# Shaping a minibinder against a nicotinate-nucleotide adenylyltransferase

The target is a probable nicotinate-nucleotide adenylyltransferase from Gammaproteobacteria.

Target sequence: MSTTAGAPVALLGGTFDPVHYGHIRPAIELLEGLGLSELRLVPGRVPPHRPQPRLDAQTRTHLLHLAVANIPGLVVDERELQRAGPSYTSDTLQGLRRELGPERPLCFAMGSDAFRSLPHWHRWQTLAEQAHLVVTTRGGDSGEPLSPELAEWLAPRQVQSAQALRSTPAGRVLFHPVSRLEISATGVRRLMAQGRSARGLMPDPVWEAMADAGLYGYPQQ

Starting binder sequence: MSKKKVEIVKKLFKKKFEEVMKELEEEGYYVDFGFMSFDDLRDLAEYYVEELKELLSDVSKSEIIAGIAEYFKDEYGGSFSSLVKFIEEKLN

The two are predicted to dock like this:
Amino acid sequence: MSTTAGAPVALLGGTFDPVHYGHIRPAIELLEGLGLSELRLVPGRVPPHRPQPRLDAQTRTHLLHLAVANIPGLVVDERELQRAGPSYTSDTLQGLRRELGPERPLCFAMGSDAFRSLPHWHRWQTLAEQAHLVVTTRGGDSGEPLSPELAEWLAPRQVQSAQALRSTPAGRVLFHPVSRLEISATGVRRLMAQGRSARGLMPDPVWEAMADAGLYGYPQQ
Amino acid sequence: MSKKKVEIVKKLFKKKFEEVMKELEEEGYYVDFGFMSFDDLRDLAEYYVEELKELLSDVSKSEIIAGIAEYFKDEYGGSFSSLVKFIEEKLN
């Protein structure tokens, strides 16, 4: 039994407009592959000057709760929707570190593109002070070199196995492969706008709730 | 494909995208990608392809895709290589 009361917690962000198996499958693979006590799906706040999600935050969050209700270890964390003012990843990790205490391993999951963009993030060099970074990789990802600054920052922090993340609360970077399903929120929304079923692309309770409410232009029954 | 039109697209996308990012930063909204999934990045790319197609009616979709892809390659190096691959292979 590699998991204990201090087993790692991970965060995985997204807009989830709507949630689908392209989000859920990698989340389950992380939960299992990292030996997490829980993985928190964190619906993000979208600022008013950017394209807005089609569904409001309350609806997206409701669908998320439906999606994870029967998947032990997956939970929804609404903290980003409740923030006022700046929503920097560094601030979110600091808050969660305070919540979890100084010893519990905390992982922040991000995609390969997000990781490669890390030097553009606010206070990016301090992220490892609060959490481990878990970089999800997929088949077909580019082999392009990291920027020299990022590569230098990464070198003393990179580990090769999830086991290394359990022994410390923060400070490591692990590259972890996950499945890439050919499912996207845009594809789901397009199907529904055409009156076609998206069943099978997300858990049945999520599909049924969306169809019953006529979301994304789906004809109501 | 016109290299001149691709350059026009790249410059216009740069202007629009960076103005939005700057306004967000000045108003105190988040300016990193930490809570955006790859799915979100794809949605953002699709949004701008459609917006620029409407603004540049005499520019092909392929030229718009190329201009946006070149922007990310030039401004972020390889940082968004998976997004660039998606834009070039799946949006056309």
């Amino acid at each position: 039994m590699s998991t204990t009361a201090g087993a790692p917690v991970a965060l995985l962000g997204g807009t989830f407009d709507p949630v689908h198996y392209g989000h859920i499958r990698p989340a389950i693979e992380l939960l299992e592959g990292l030996g997490l006590s829980e993985l928190r799906l964190v619906p993000g706040r979208v600022p008013p000057h950017r394209p807005q999600p089609r569904l409001d935050a309350q609806t997206r969050t409701h669908l998320l709760h439906l999606a994870v209700a029967n998947i032990p270890g997956l939970v929804v964390d609404e903290r980003e929707l409740q923030r006022a003012g700046p929503s920097y990843t560094s601030d979110t990790l600091q808050g969660l570190r305070r919540e979890l205490g100084p010893e519990r391993p905390l992982c922040f999951a991000m995609g390969s593109d997000a990781f490669r963009s890390l030097p553009h993030w606010h206070r990016w060099q301090t992220l490892a002070e609060q959490a481990h970074l878990v970089v999800t990789t997929r088949g077909g990802d580019s082999g392009e070199p990291l920027s020299p600054e990022l590569a230098e920052w990464l070198a003393p922090r990179q580990v090769q196995s999830a086991q290394a993340l359990r022994s410390t609360p923060a400070g490591r970077v692990l590259f972890h492969p996950v499945s890439r399903l050919e499912i996207s929120a845009t594809g789901v929304r397009r199907l529904m706008a055409q009156g076609r079923s998206a069943r099978g692309l997300m858990p049945d309770p999520v599909w049924e709730a969306m169809a019953d409410a006529g979301l994304y232009g789906y004809p109501q029954q | 494909m016109s290299k001149k039109k691709v350059e026009i697209v790249k410059k216009l996308f740069k202007k629009k995208f960076e103005e939005v990012m700057k306004e967000l930063e000045e108003e105190g909204y988040y300016v990193d990608f930490g809570f955006m999934s790859f799915d979100d990045l794809r949605d953002l790319a699709e949004y701008y392809v459609e917006e620029l197609k409407e603004l540049l009616s005499d520019v092909s979709k392929s030229e718009i895709i190329a201009g946006i892809a070149e922007y990310f390659k030039d401004e972020y190096g390889g940082s968004f290589s998976s997004l660039v691959k998606f834009i070039e292979e799946k949006l056309n």

All structures here are computed models, and all binding outcomes are predicted from them rather than measured.

## The central loop and the helices after it

Step 1 makes Phe33Tyr and Arg42Lys in the binder, and the pair is predicted to be harmless, with no real gain. Either ring at loop position 33 rests against target Trp121, and either positive side chain at 42, in helix 2, only grazes target Ile183 and Ser184. The starting design remains the incumbent, the best so far.

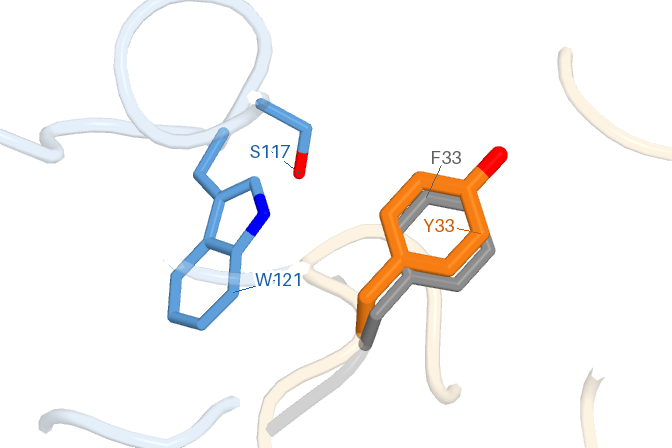
Phe33Tyr beside target Ser117 and Trp121, with the old side chain gray, the new one orange and target residues blue. Here and below, any dashes link polar atoms that lie close in one sampled model; the text counts only contacts that most of the models share.

Step 2, Asp40Gly with Lys85Ser, is a large predicted loss. Binder Asp40 hydrogen-bonds to the backbone and side chain of target Thr15, whereas Lys85 hardly reaches the target. The variant cannot be placed reliably. Glycine is the likelier cause, since it removes those bonds and tends to destabilize helices.

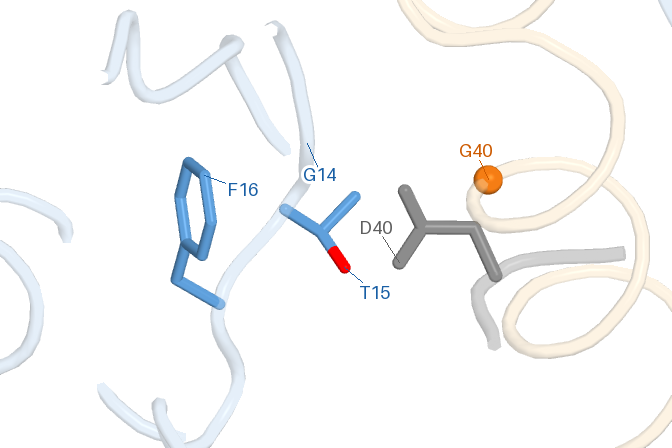
Asp40Gly beside target Gly14, Thr15 and Phe16.

Step 3 pairs Leu44Ile with Ser82Asp and is predicted to be helpful. Binder position 44 trades target Pro51 for His49. In helix 4, Asp82 keeps a backbone hydrogen bond to target Asp113 and adds a salt bridge to target Arg116, which may offset having the target's negative Asp113 and Asp141 nearby. Either substitution could be responsible, and both enter the incumbent.

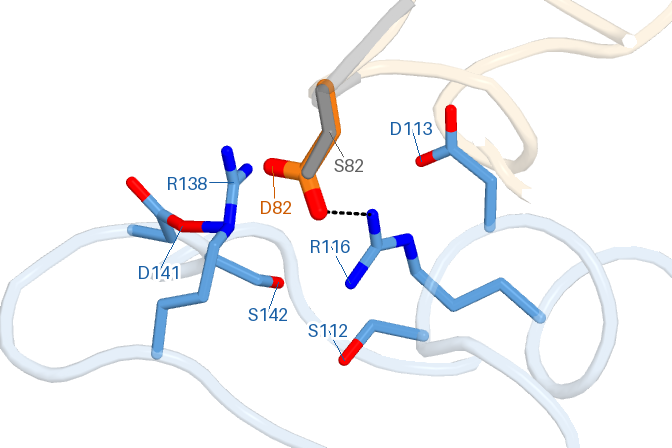
Ser82Asp among target Asp113, Arg116, Asp141 and Ser142.

## The central loop and its pocket

Step 4, Tyr30Asp with Met36Arg, is predicted to be harmful. Binder Asp30 gives up tyrosine's hydrogen bond to target Glu80 for bonds to Thr89 and His122, while Arg36 forms a salt bridge with that glutamate. But the binder shifts, and its Asp32 loses a bond to the backbone of target Thr89. New polar contacts need not pay for a disturbed fit.

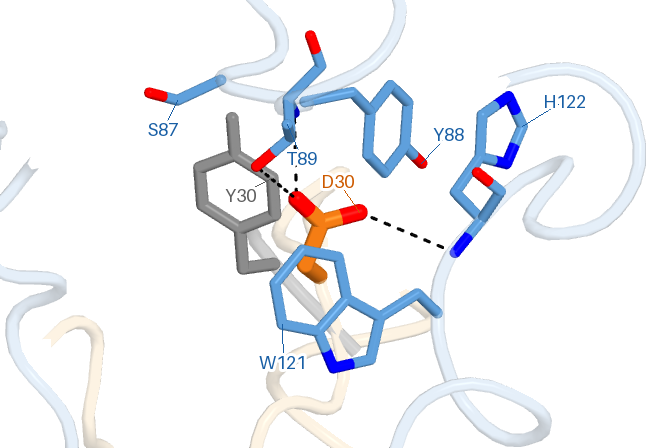
Tyr30Asp near target Tyr88, Thr89, Trp121 and His122, with the old binder overlaid on the new pose.

Step 5 combines Asp32Phe, Met36Arg and Phe38Gln, for a predicted loss. Binder Asp32 hydrogen-bonds to target Thr89; phenylalanine cannot, and lies along target Gly44 to Pro47 instead. Arg36 now bonds to the backbone of target Gly14, while binder Phe35 loses its own bond there. Both Arg36 variants shift the binder, which casts suspicion on the arginine without isolating it.

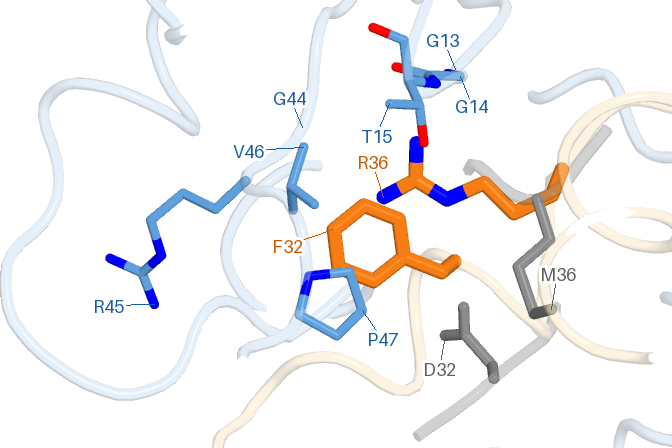
Asp32Phe and Met36Arg near target Gly14 and Gly44 to Pro47, with the old binder overlaid on the new pose.

In step 6, Phe35Tyr, Phe80Lys and Asp82Phe bring a large predicted loss. No dependable complex emerges, so only the old contacts offer clues. Binder Phe35 fills a pocket lined by target Gly13, Val42, Thr89, Thr92 and Phe108, where a hydroxyl may fit poorly. The other substitutions remove a ring lying against target Asp113 and Ser117 and the charge that pairs with Arg116.

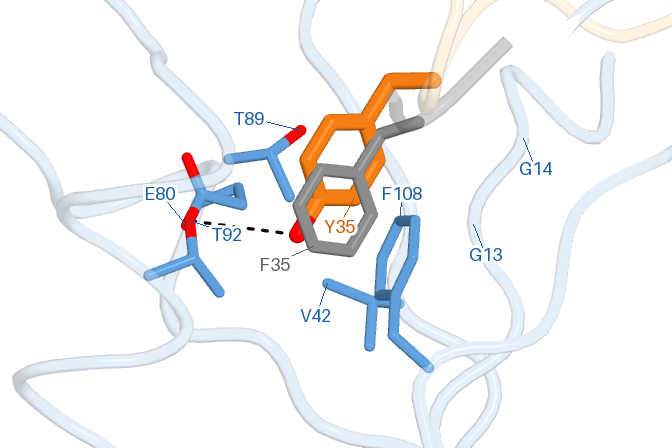
Phe35Tyr among target Gly13, Val42, Thr89, Thr92 and Phe108.

Step 7, Tyr30Val with Gly34Lys, is predicted to be very harmful, leaving the binder's placement uncertain. Valine cannot reproduce the hydrogen bond from Tyr30 to target Glu80. Binder Gly34 sits just within reach of target Thr89, Phe108 and Trp121, so there may be no room for a long, charged lysine.

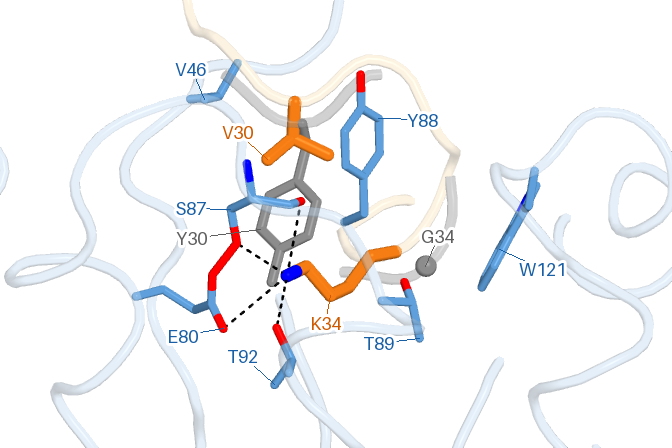
Gly34Lys and Tyr30Val near target Glu80, Tyr88, Thr89 and Trp121.

## Helix 2 and the neighboring contacts

Step 8 introduces Asp40His, Tyr47Met and Asp82Asn, and the predicted loss is large. Binder His40 still touches target Thr15 but makes no hydrogen bond to it. Met47 keeps target Pro51 but loses Arg50, and Asn82 exchanges the salt bridge to target Arg116 for hydrogen bonds nearby. Removing the like-charge contact at 82 is evidently not enough to carry this combination.

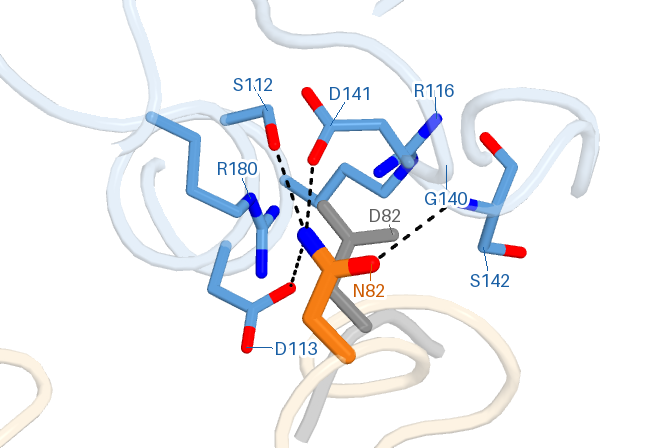
Asp82Asn among target Ser112, Asp113, Arg116, Asp141 and Ser142.

Step 9, with Leu24Glu, Phe35Glu and Lys90Leu, is predicted to be strongly harmful. The model finds no convincing binding arrangement. Charge replaces nonpolar packing both at binder Leu24, against target Pro47 and Pro48, and at binder Phe35. Burying a carboxylate beside target Val42 and Phe108 is probably especially costly.

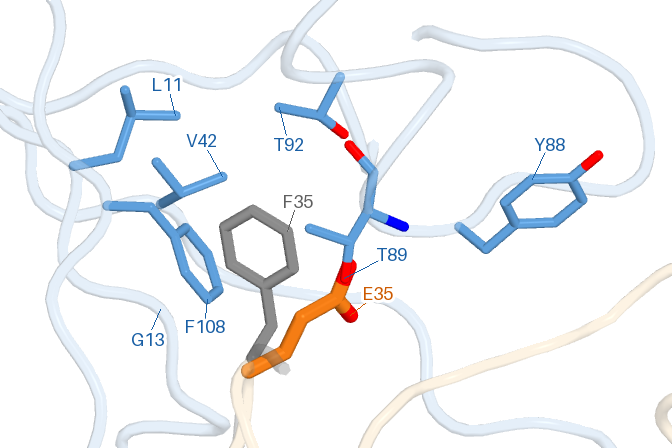
Phe35Glu among target Val42, Thr89, Thr92 and Phe108.

Step 10 makes Tyr29Leu, Asp40Asn and Glu50Val, a large predicted loss with no reliable placement. In the incumbent, Tyr29 lies against target Arg45, Val46 and Pro48, and Glu50 has no lasting contact. Asparagine preserves aspartate's shape but not its charge, so the site at target Thr15 may need a carboxylate, although the other substitutions could contribute.

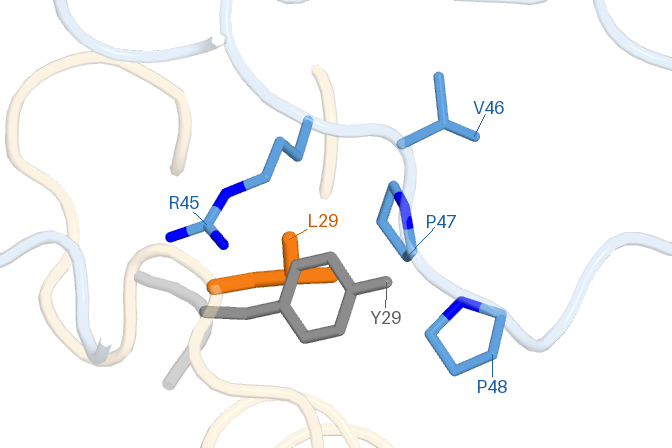
Tyr29Leu beside target Arg45 to Pro48.

## The binder's loops and the acidic face of helix 2

Step 11, Tyr30Asp with Ser79Ala, gives a predicted gain. Binder Asp30 retains only a light touch on target Ser87, and Ala79 stays against target Arg116 and Ser117 without serine's side-chain hydrogen bond. Meanwhile binder Asp32 gains a backbone bond to target Trp121, and Phe35 reaches target Glu80, so the central loop may seat better. Both substitutions join the incumbent. Tyr30Asp also appears in step 4, a reminder that a loss does not condemn every substitution in it.

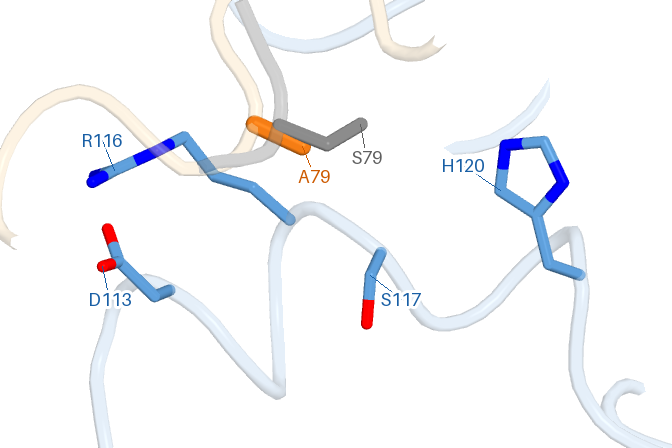
Ser79Ala beside target Asp113, Arg116, Ser117 and His120.

In step 12, Phe38Trp, Asp40Arg and Asp43Glu are predicted to be very harmful. The complex becomes uncertain. All three side chains grow, and the charge facing target Thr15 reverses. Even the conservative change at 43 could misalign the binder's hydrogen bond to target Thr186 and salt bridge to Arg189.

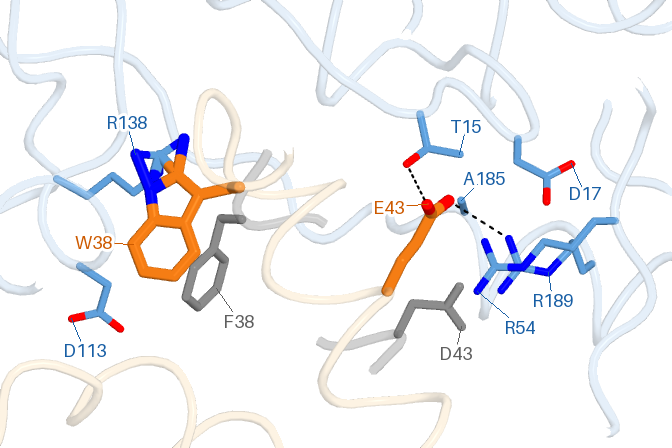
Asp43Glu and Phe38Trp near target Thr15, Asp113, Arg138 and Arg189.

Step 13 tries Phe35Leu with Asp39Tyr, for a large predicted loss. Binder Leu35 keeps the backbone bond to target Gly14 but no longer reaches Gly13, Val42, Thr89 or Thr92, suggesting that it underfills the pocket. Binder Tyr39 merely leans on target His23, where aspartate hydrogen-bonds to His20, His23 and the Ala185 backbone. Either change could account for the result.

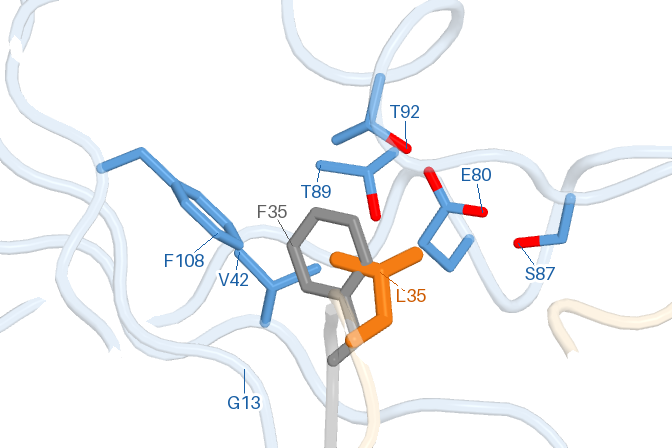
Phe35Leu among target Val42, Glu80, Thr89, Thr92 and Phe108.

## The flanks near target His49 and Asp113

Step 14, Tyr29Met with Phe80Ile, is predicted to be strongly harmful. Of the target stretch from Arg45 to Pro48, binder Met29 retains only Arg45. Ile80 loses target Ser117 and scarcely meets Asp113, while binder Ser81 and Asp82 lose their bonds to target Arg116. The ring at 80 may help position this whole segment.

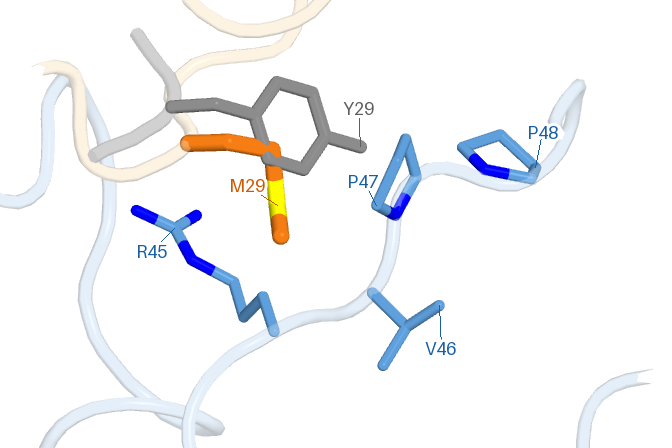
Tyr29Met beside target Arg45, Val46, Pro47 and Pro48.

Step 15 combines Glu23Arg, Tyr29Thr and Ser81Ile and is predicted to be helpful. The substituted residues' own contacts do not explain this: Arg23 and Thr29 only brush the target, and Ile81 stays against target Glu144 while giving up serine's hydrogen bonds. The benefit may be indirect, as binder Phe17 and Met21 now meet target His49, and Phe33 meets target Ser117. All three substitutions enter the incumbent. Since Tyr29 is dispensable here, suspicion in steps 10 and 14 moves toward the accompanying substitutions.

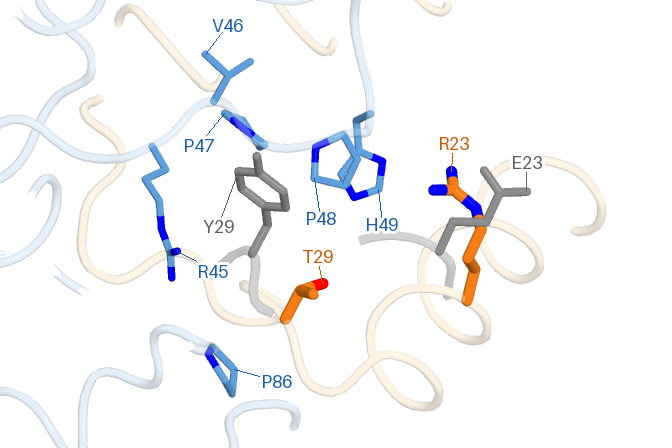
Tyr29Thr and Glu23Arg near target Arg45 to His49 and Pro86.

Step 16, Tyr48Met with Leu83Phe, is a predicted loss. Binder Tyr48 touches and hydrogen-bonds to target His49, whereas methionine makes no stable contact, and binder Phe17 and Met21 also leave that histidine. Phe83 preserves the backbone bond to target Asp113, so disruption around His49 is the more plausible cause.

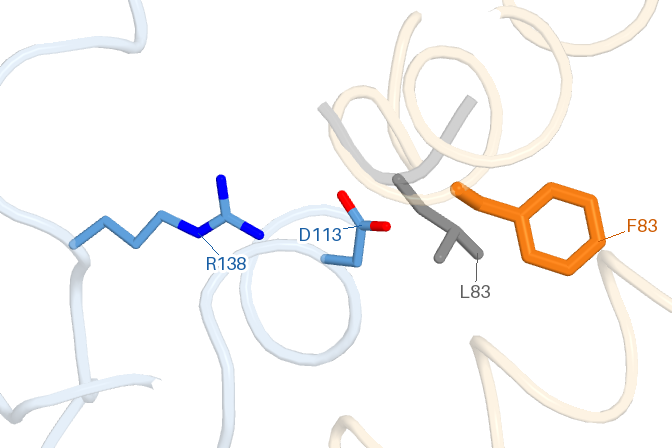
Leu83Phe beside target Asp113 and Arg138.

## The interface as a whole

The best design is the incumbent from step 15, a large predicted gain over the start. It carries Glu23Arg, Tyr29Thr, Tyr30Asp, Leu44Ile, Ser79Ala, Ser81Ile and Ser82Asp.

Final binder sequence: MSKKKVEIVKKLFKKKFEEVMKRLEEEGTDVDFGFMSFDDLRDIAEYYVEELKELLSDVSKSEIIAGIAEYFKDEYGGAFIDLVKFIEEKLN

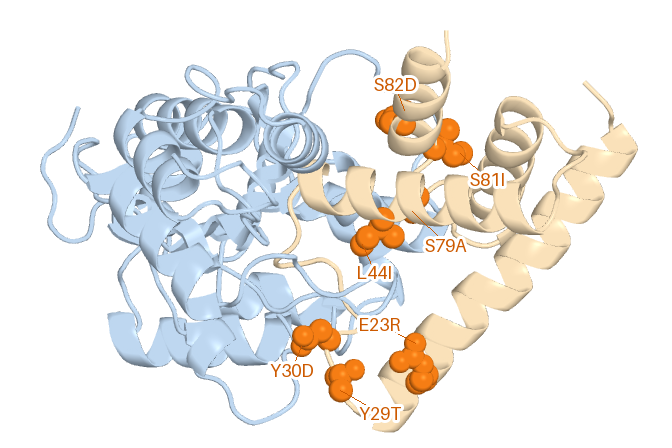
The final complex, with the target pale blue, the binder pale orange and side chains that differ from the start as orange spheres.

No step changes one residue alone, so preferences at single positions are inferences. In the binder's central loop, the predictions favor phenylalanine at 35, filling the pocket at target Val42 and Phe108 while its backbone bonds to Gly14. Beside it they favor glycine at 34, and aspartate at 32 to engage target Thr89. Helix 2 does best with short acidic side chains: Asp39 for target His20 and His23, Asp40 for target Thr15, and Asp43 for target Arg50, Thr186 and Arg189.

On the flanks, the predictions favor surrounding target His49 with binder Phe17, Val20, Met21, Ile44 and a hydrogen-bonding Tyr48, and keeping binder Phe80 against target Asp113 and Ser117. Binder positions 29, 30 and 79 accept smaller side chains. Asp82 ends up bonded to target Ser142 rather than Arg116, so its earlier salt bridge appears optional.

The predictions argue against shrinking or adding polarity to binder position 35, replacing the contacting aspartates of helix 2, and putting long positive side chains at 34 or 36. They also disfavor new contacts that come at the price of displacing the central loop.